Q: The target is a bacterial transposase: MFRFDEGLKVYLHRDPVDFRYGMNSLSILVEQSMRLNPMDASLYVFGNRRRDRIKILGWDGNGFWLLMKRLEADRFTWPDKKTEVVTMTTDLLHALLDGDDITTIQRHPKREYRRVS

The starting antibody Fv, numbered sequentially along each chain, is: VH: QVQLVQSGAEVKKPGSSVKVSCKASGYTFTSYTMHWVRQAPGQGLEWMGEIWPQDGYTDYNQRFKGRVTITADESTSTAYMELSSLRSEDTAVYYCARITNDGGLALDIWGQGTLVTVSS VL: DIVMTQTPLSLSVTPGQPASISCRSSQSLVPYVGFTNLHWYLQKPGQSPQLLIYEASKRASGVPDRFSGSGSGTDFTLKISRVEAEDVGVYYCMQDADELITFGQGTKLEIK

Backbone model:
């Protein structure tokens, strides 16, 4: 089971991304479209149009990592937010990856949750 | 270096099927989608479909849906395109091509082409 | 589907003279990843297509600087500043902005 460091900031790209794009193209999307630094201590989360695959771009100080997960039978429950970029915690990211409805968690119980590190 | 080598020319009868192979070398086969493009004699280029070899995801030009099947064998770094219910209009050169996964998604490496002739 | 329309479909050029090929898309090619998903290919007689210009304006490796590409949105242009005998062939534009690939009809370039 993959567990991300709790100190990482997580930014999710709301709109679908063409998953033919690789690591370098996704890092440019982070910089030019999301207006963020792809080499920060952050995770950048992308979903495909079908919502059955997710990619996570991260920087570890000397290189990029690109992780992909595919659901065999279901689809990810994707945030329906007004903004193009959705900010979340690594705990919420793990809930998304488990197939949970993070919009319910984010609106009610997770507003009270605090990370102290 | 990086290359795509296709199977040889084929002569087929109407109503039969053809399966063209495309062997990749010089790069990580599963890191790039593979595409099939055909060209009838004296005509332009027509995209047929794609496959991601790692997980078998495919997408097809609607014009060929139902007749084209694209597959890949990761262990041999080989993609295949099968076209069924052949007609004389399917006489063409069939190319495989790799798309870049950096930048604007260009078809940067092409196979040599495979002539498929459909005649009665 | 996005339709790509090339003009002219045929071009006969005296060596040393310029050539210009237009490609128009039925929809704006507005990239959401910061790339223009419009590419140009040259198919020389008896050969496979080869990448010439990518992302509207970038020359592929080994392509002479007499080739240039420009344009955005729906209108794109390939220019050859001085045509040489080796430039004979059919030129295709291609788009892949919507996860489907479409080609223009092709422009045949011949030497007068």
């Amino acid at each position: 089971m993959f567990r991300f460091d709790e100190g990482l900031k997580v930014y999710l790209h709301r709109d679908p991304v063409d998953f033919r794009y690789g690591m370098n193209s996704l890092s440019i999307l982070v910089e030019q479209s999301m207006r963020l630094n792809p080499m920060d201590a952050s995770l950048y989360v992308f979903g495909n149009r079908r919502r059955d695959r997710i990619k996570i771009l991260g920087w570890d100080g000397n290189g990029f990592w690109l992780l992909m997960k595919r659901l065999e039978a279901d689809r990810f429950t994707w945030p329906d937010k007004k903004t193009e970029v959705v900010t979340m915690t690594t705990d919420l990211l793990h809930a998304l990856l488990d197939g949970d409805d993070i919009t319910t968690i984010q609106r009610h119980p997770k507003r009270e949750y605090r990370r102290v590190s | 270096q990086v290359q795509l080598v296709q199977s040889g020319a084929e002569v087929k009868k109407p109503g039969s099927s053809v399966k063209v192979s495309c062997k990749a070398s010089g790069y990580t086969f599963t890191s790039y989608t593979m595409h099939w493009v055909r060209q009838a004699p004296g005509q332009g280029l027509e995209w047929m479909g794609e496959i991601w070899p790692q997980d078998g995801y495919t997408d097809y030009n609607q014009r060929f849906k139902g007749r084209v099947t694209i597959t890949a064998d990761e262990s041999t770094s080989t993609a295949y395109m099968e076209l069924s219910s052949l007609r004389s209009e399917d006489t063409a050169v069939y190319y495989c091509a790799r798309i870049t996964n950096d930048g604007g998604l260009a078809l940067d490496i092409w196979g040599q082409g495979t002539l498929v002739t459909v005649s009665s | 589907d996005i339709v790509m329309t090339q003009t002219p479909l045929s071009l006969s050029v005296t060596p040393g003279q310029p050539a210009s090929i237009s490609c128009r898309s039925s929809q704006s090619l507005v990239p959401y990843v910061g790339f223009t998903n419009l590419h140009w290919y040259l198919q020389k007689p008896g050969q496979s297509p080869q990448l010439l210009i990518y992302e509207a304006s970038k020359r592929a490796s080994g392509v002479p600087d007499r080739f240039s590409g420009s344009g955005s949105g729906t209108d794109f242009t390939l220019k050859i500043s001085r045509v040489e005998a080796e430039d004979v062939g059919v030129y295709y534009c291609m788009q892949d902005a919507d996860e489907l690939i479409t080609f223009g009809q092709g422009t045949k370039l011949e030497i007068k």

A: All structures and binding outcomes here are computational predictions, and none has been measured.

Q: What does VH I99M do to affinity for the target?

A: It raises predicted affinity. In CDR-H3, VH Ile99 only grazes target Arg20, whereas methionine packs against it, probably because its unbranched side chain reaches farther. Although VL Phe35 loses its packing on target Ser25 and Ile28, this mutant becomes the parent sequence.

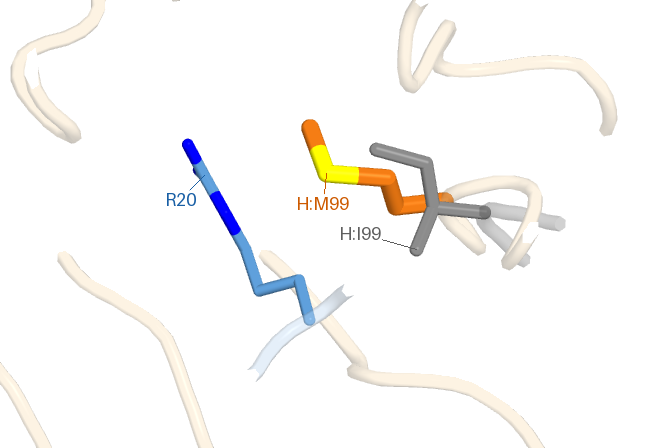
VH I99M is shown beside target Arg20, with the old side chain gray, the new one orange and the target blue. Only one of the repeated predictions is pictured each time, with dashes for its possible hydrogen bonds; the description keeps to bonds found in a majority of the models.

Q: Does VL P31K represent an improvement in binding?

A: No, modelled binding is neither better nor worse. Neither proline nor lysine holds a steady target contact from this CDR-L1 position, and the gains and losses elsewhere in VL may cancel out. The parent sequence keeps proline.

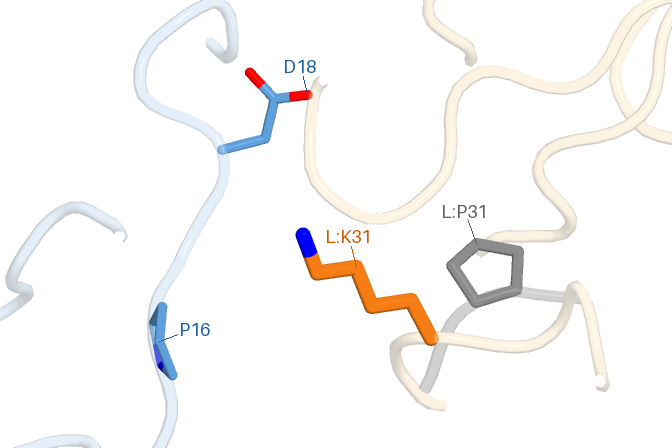
VL P31K is shown with target Pro16 and Asp18.

Q: Do VH M99I, T100Q, N101S and L105I together raise, lower or preserve binding?

A: They lower predicted binding and are dropped. In the parent's CDR-H3, VH Met99 packs against target Arg20, VH Thr100 brushes it, VH Asn101 forms a backbone hydrogen bond with target Gly22, and VH Leu105 rests on target Arg20 and Tyr21. The mutant cannot be placed reliably, so disruption of this fit is only a plausible explanation.

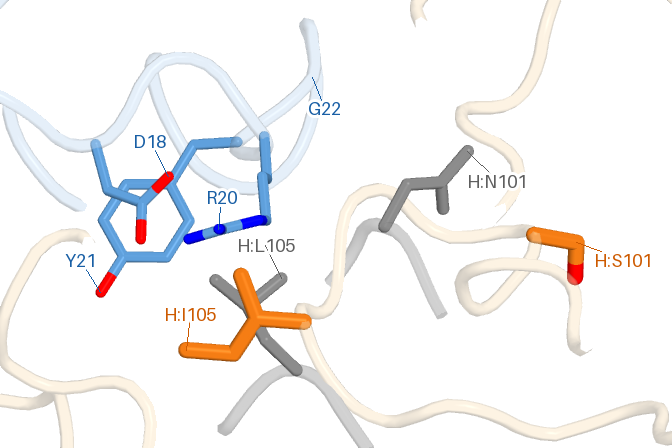
VH L105I and N101S are shown with target Asp18, Arg20, Tyr21 and Gly22.

Q: What do VH Y57D, T58Y and L105E with VL E99R do to affinity?

A: They lower computed affinity sharply, so the parent sequence stays. Beforehand, VH Tyr57 lies against target Arg50 and Arg53, the VH Thr58 backbone bonds to that Arg50, and VH Leu105 covers target Arg20 and Tyr21. VL Glu99, in CDR-L3, sits near the similarly charged target Asp18. Reversing that charge looks helpful, but replacing packing side chains with acids may cost more. There is no dependable model of the new contacts.

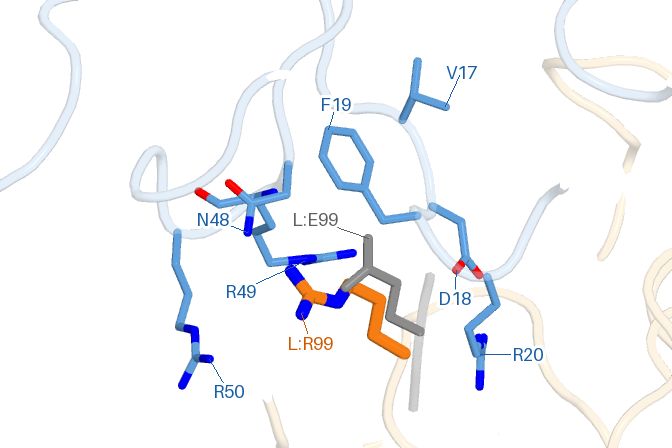
VL E99R, overlaid on the earlier pose, is shown with target residues including Asp18, Arg20, Arg49 and Arg50.

Q: Is VH W52H an improvement?

A: Yes, a large predicted improvement. In CDR-H2, VH Trp52 only skims target Phe19, Arg20 and Lys55. Histidine packs against the first two and hydrogen-bonds to target Arg53, suggesting that a compact, polar ring suits this spot. VH Asp55 also gains packing on target Arg53, and VH Asn101 adds contacts with target Gly22 and Ser25. The change joins the parent sequence.

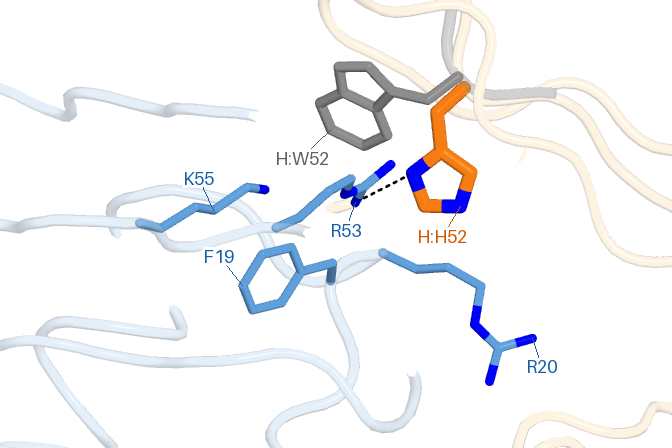
VH W52H is shown with target Phe19, Arg20, Arg53 and Lys55.

Q: Does VH H35Y raise, lower or preserve binding?

A: It greatly lowers modelled binding. VH His35, in CDR-H1, hardly reaches target Arg20, while tyrosine hydrogen-bonds to it. However, VH Thr33 and His52 both stop packing on that arginine, and VH His52 also loses target Phe19. The larger ring may crowd its neighbours, so histidine stays.

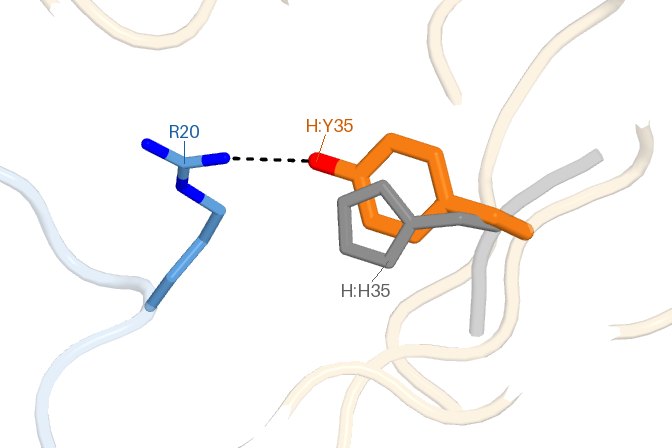
VH H35Y is shown with target Arg20.

Q: What happens to affinity with VH H52W plus VL N37H, D96T and L100Q?

A: Predicted affinity falls, and the set is discarded. VH Trp52 packs on target Phe19 and Arg20 here but lacks histidine's hydrogen bond to target Arg53. VL His37 retains the hydrogen bond to target Tyr21, VL Thr96 retains the backbone bond to target Arg20, and VL position 100 has no lasting contact either way. The return to tryptophan is a likely contributor, though this mutant does not isolate it.

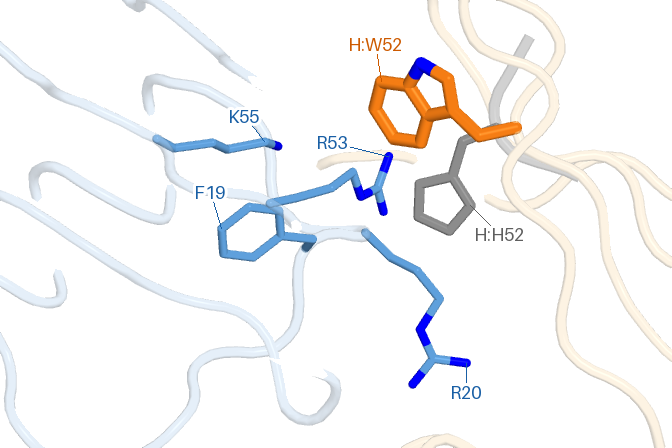
VH H52W is shown with target Phe19, Arg20, Arg53 and Lys55.

Q: Does VH Q54E improve binding?

A: No, computed binding is about the same. VH Gln54 in CDR-H2 has no stable target contact, while glutamate forms a salt bridge with target Lys55 and packs against target Met68. The cost of taking water away from the charges may offset that gain. The parent sequence is unchanged.

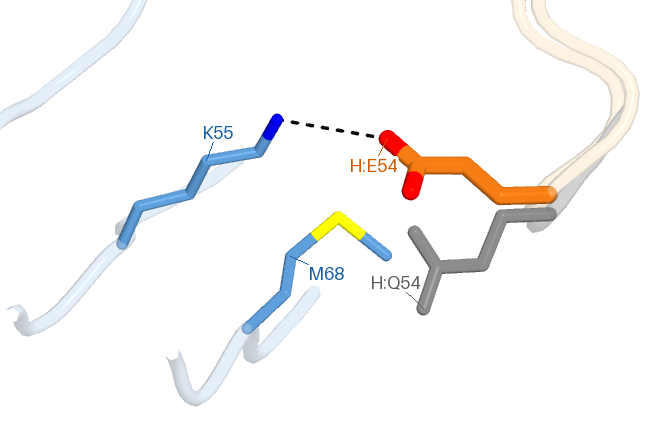
VH Q54E is shown with target Lys55 and Met68.

Q: Do VH T33Y and T58R with VL Y32P and V33G raise, lower or preserve binding?

A: They lower predicted binding and are not kept. VH Tyr33 packs on target Arg20 as threonine does, but VH Arg58 loses the backbone bond to target Arg50. In CDR-L1, VL Tyr32 and Val33 rest on Leu29 of a target helix, which proline and glycine merely brush. VH His52 loses packing too. New salt bridges to target Arg20 and Arg49 apparently cannot make up for these combined losses.

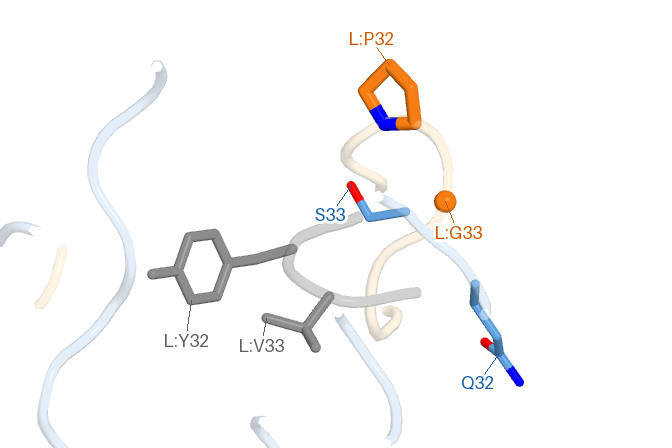
VL V33G and Y32P are shown with target Gln32 and Ser33, with the old binder overlaid on the new pose.

Q: What does VH D59Y with VL F35V, N37D and I101W do to affinity?

A: Expected affinity drops steeply. In the parent sequence, VH Asp59 forms a salt bridge with target Arg50, VL Phe35 packs on target Tyr21 and Ile28, VL Asn37 hydrogen-bonds to that tyrosine, and VL Ile101 grazes target Arg20. Losing the charge pair and the phenyl ring could both hurt, but the mutant's placement is too uncertain to tell. None of these changes carries forward.

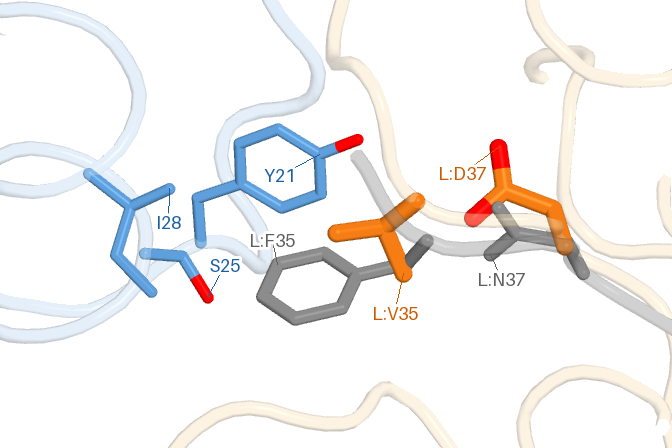
VL F35V and N37D are shown with target Tyr21, Ser25 and Ile28.

Q: Is VL N37H alone an improvement?

A: No, predicted binding holds steady, and the parent sequence stays. This CDR-L1 residue's hydrogen bond to target Tyr21 fades to a light touch. Elsewhere, VH gains contacts with target Asp18 and Arg20 and loses others with target Arg50 and Arg53, perhaps an even trade.

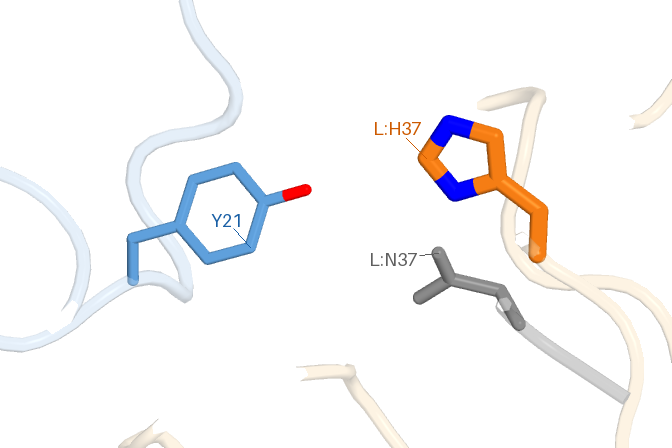
VL N37H is shown with target Tyr21.

Q: Does VH Q54E with VL G34L, N37H and D96S raise, lower or preserve binding?

A: It raises modelled binding, and this mutant becomes the parent sequence. VL Gly34 scarcely meets target Gln32, whereas leucine packs against Ile28 and Leu29 on the target helix. VL His37 keeps the hydrogen bond to target Tyr21, VL Ser96 keeps the backbone bond to target Arg20, and VH Glu54 just brushes target Met68. VH Glu50 gains a salt bridge with target Arg20, and VH Tyr57 gains hydrogen bonds to target Asn48 and Asp52, although VL Val33 comes off target Leu29. Leucine's hydrophobic fit is an appealing explanation, since VH Q54E and VL N37H are each neutral alone, but the credit belongs to the whole set.

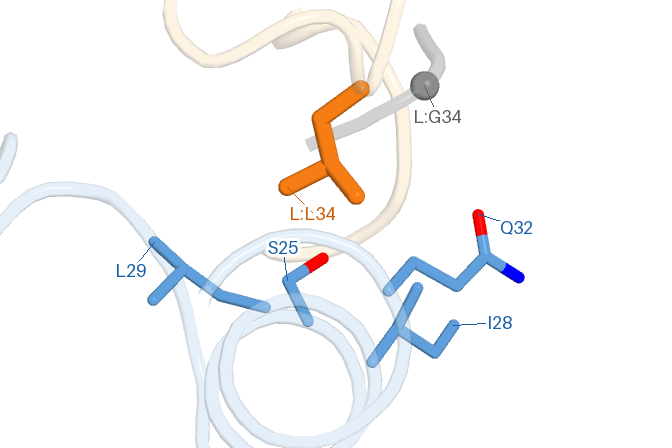
VL G34L is shown with target Ser25, Ile28, Leu29 and Gln32.

Q: What does VH M99D do to affinity?

A: It lowers predicted affinity severely, so methionine stays. Aspartate replaces packing on target Arg20 with a salt bridge. Meanwhile, VH Glu50 loses its own bridge to that arginine, and VH His52 stops packing on target Phe19 and Arg20. The new acid seems to displace an existing charge partner while giving up nonpolar contact.

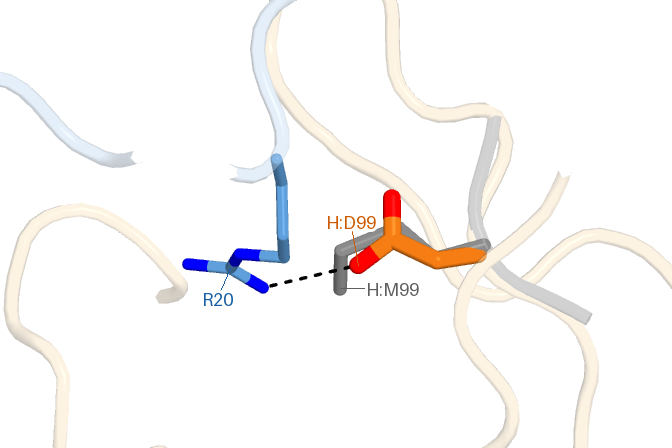
VH M99D is shown with target Arg20.

Q: Do VH T33Y, D55W and M99Y with VL F35S represent an improvement?

A: No, they are a large predicted regression and are left behind. In the parent sequence, VH Thr33 and Met99 pack on target Arg20, VH Asp55 forms salt bridges with target Arg53 and Arg70, and VL Phe35 lies against target Tyr21, Ser25 and Ile28. No trustworthy arrangement emerges for the mutant. Crowding, lost charge pairing and lost aromatic packing are all possible causes.

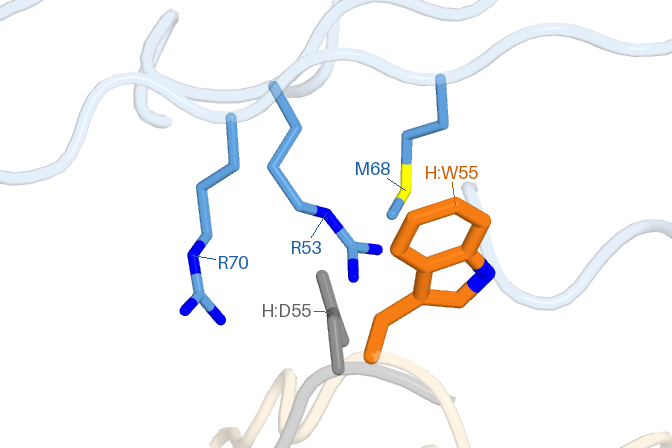
VH D55W, overlaid on the earlier pose, is shown with target Arg53, Met68 and Arg70.

Q: Does VH Y57I raise, lower or preserve binding?

A: It lowers computed binding. In CDR-H2, VH Tyr57 hydrogen-bonds to target Asn48, Arg50 and Asp52 and packs against target Arg50, Asp52, Arg53 and Arg70. Isoleucine retains only the packing on the last two, and VH His52 loses its hydrogen bond to target Arg53. This polar patch appears to favor tyrosine's broad ring and hydroxyl, which the parent sequence keeps.

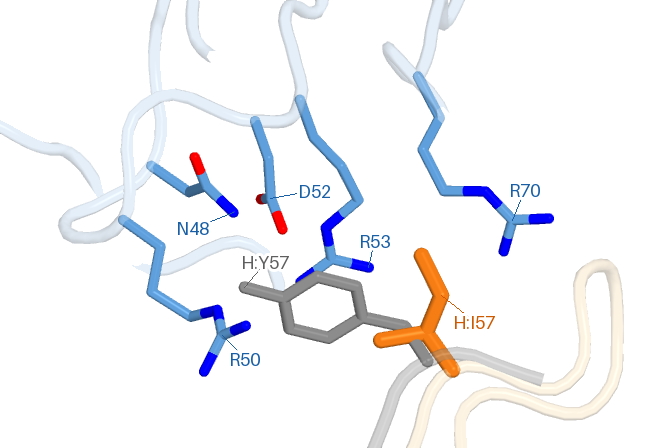
VH Y57I is shown with target Asn48, Arg50, Asp52, Arg53 and Arg70.

Q: Which design is best overall?

A: It carries VH W52H, Q54E and I99M with VL G34L, N37H and D96S. Its predicted binding is far better than the starting design's, with moderate confidence in the modelled interface. Its sequence is: VH: QVQLVQSGAEVKKPGSSVKVSCKASGYTFTSYTMHWVRQAPGQGLEWMGEIHPEDGYTDYNQRFKGRVTITADESTSTAYMELSSLRSEDTAVYYCARMTNDGGLALDIWGQGTLVTVSS VL: DIVMTQTPLSLSVTPGQPASISCRSSQSLVPYVLFTHLHWYLQKPGQSPQLLIYEASKRASGVPDRFSGSGSGTDFTLKISRVEAEDVGVYYCMQSADELITFGQGTKLEIK

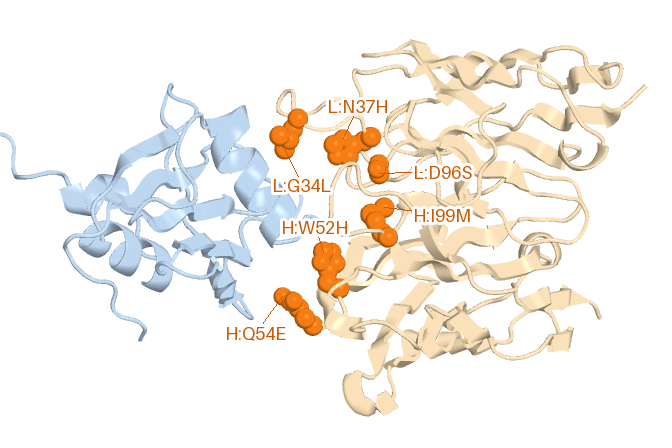
The final complex is shown with the target pale blue, the binder pale orange and side chains that differ from the start as orange spheres.

Q: What does this target want from a binder?

A: The predictions favor surrounding target Arg20 with packing from VH Thr33, His52, Met99 and Leu105, a salt bridge from VH Glu50, and backbone hydrogen bonds from VL positions 96 and 98. Single changes most clearly support flexible, nonpolar methionine at VH 99, a small hydrogen-bonding ring at VH 52 and tyrosine at VH 57.

The favored model also pairs acids with other target arginines: VH Asp55 with Arg53 and Arg70, VH Asp59 with Arg50, and VL Asp98 and Glu99 with Arg49. Aromatic or hydrophobic side chains at VL 32, 34 and 35 cover target Tyr21, Ile28 and Leu29, though their individual contributions are not isolated.

The predictions disfavor tyrosine at VH 35, aspartate at VH 99, isoleucine at VH 57, and combinations that strip the aromatic rings from CDR-L1. An added hydrogen bond or salt bridge is not enough to improve predicted binding, especially when it costs packing around target Arg20.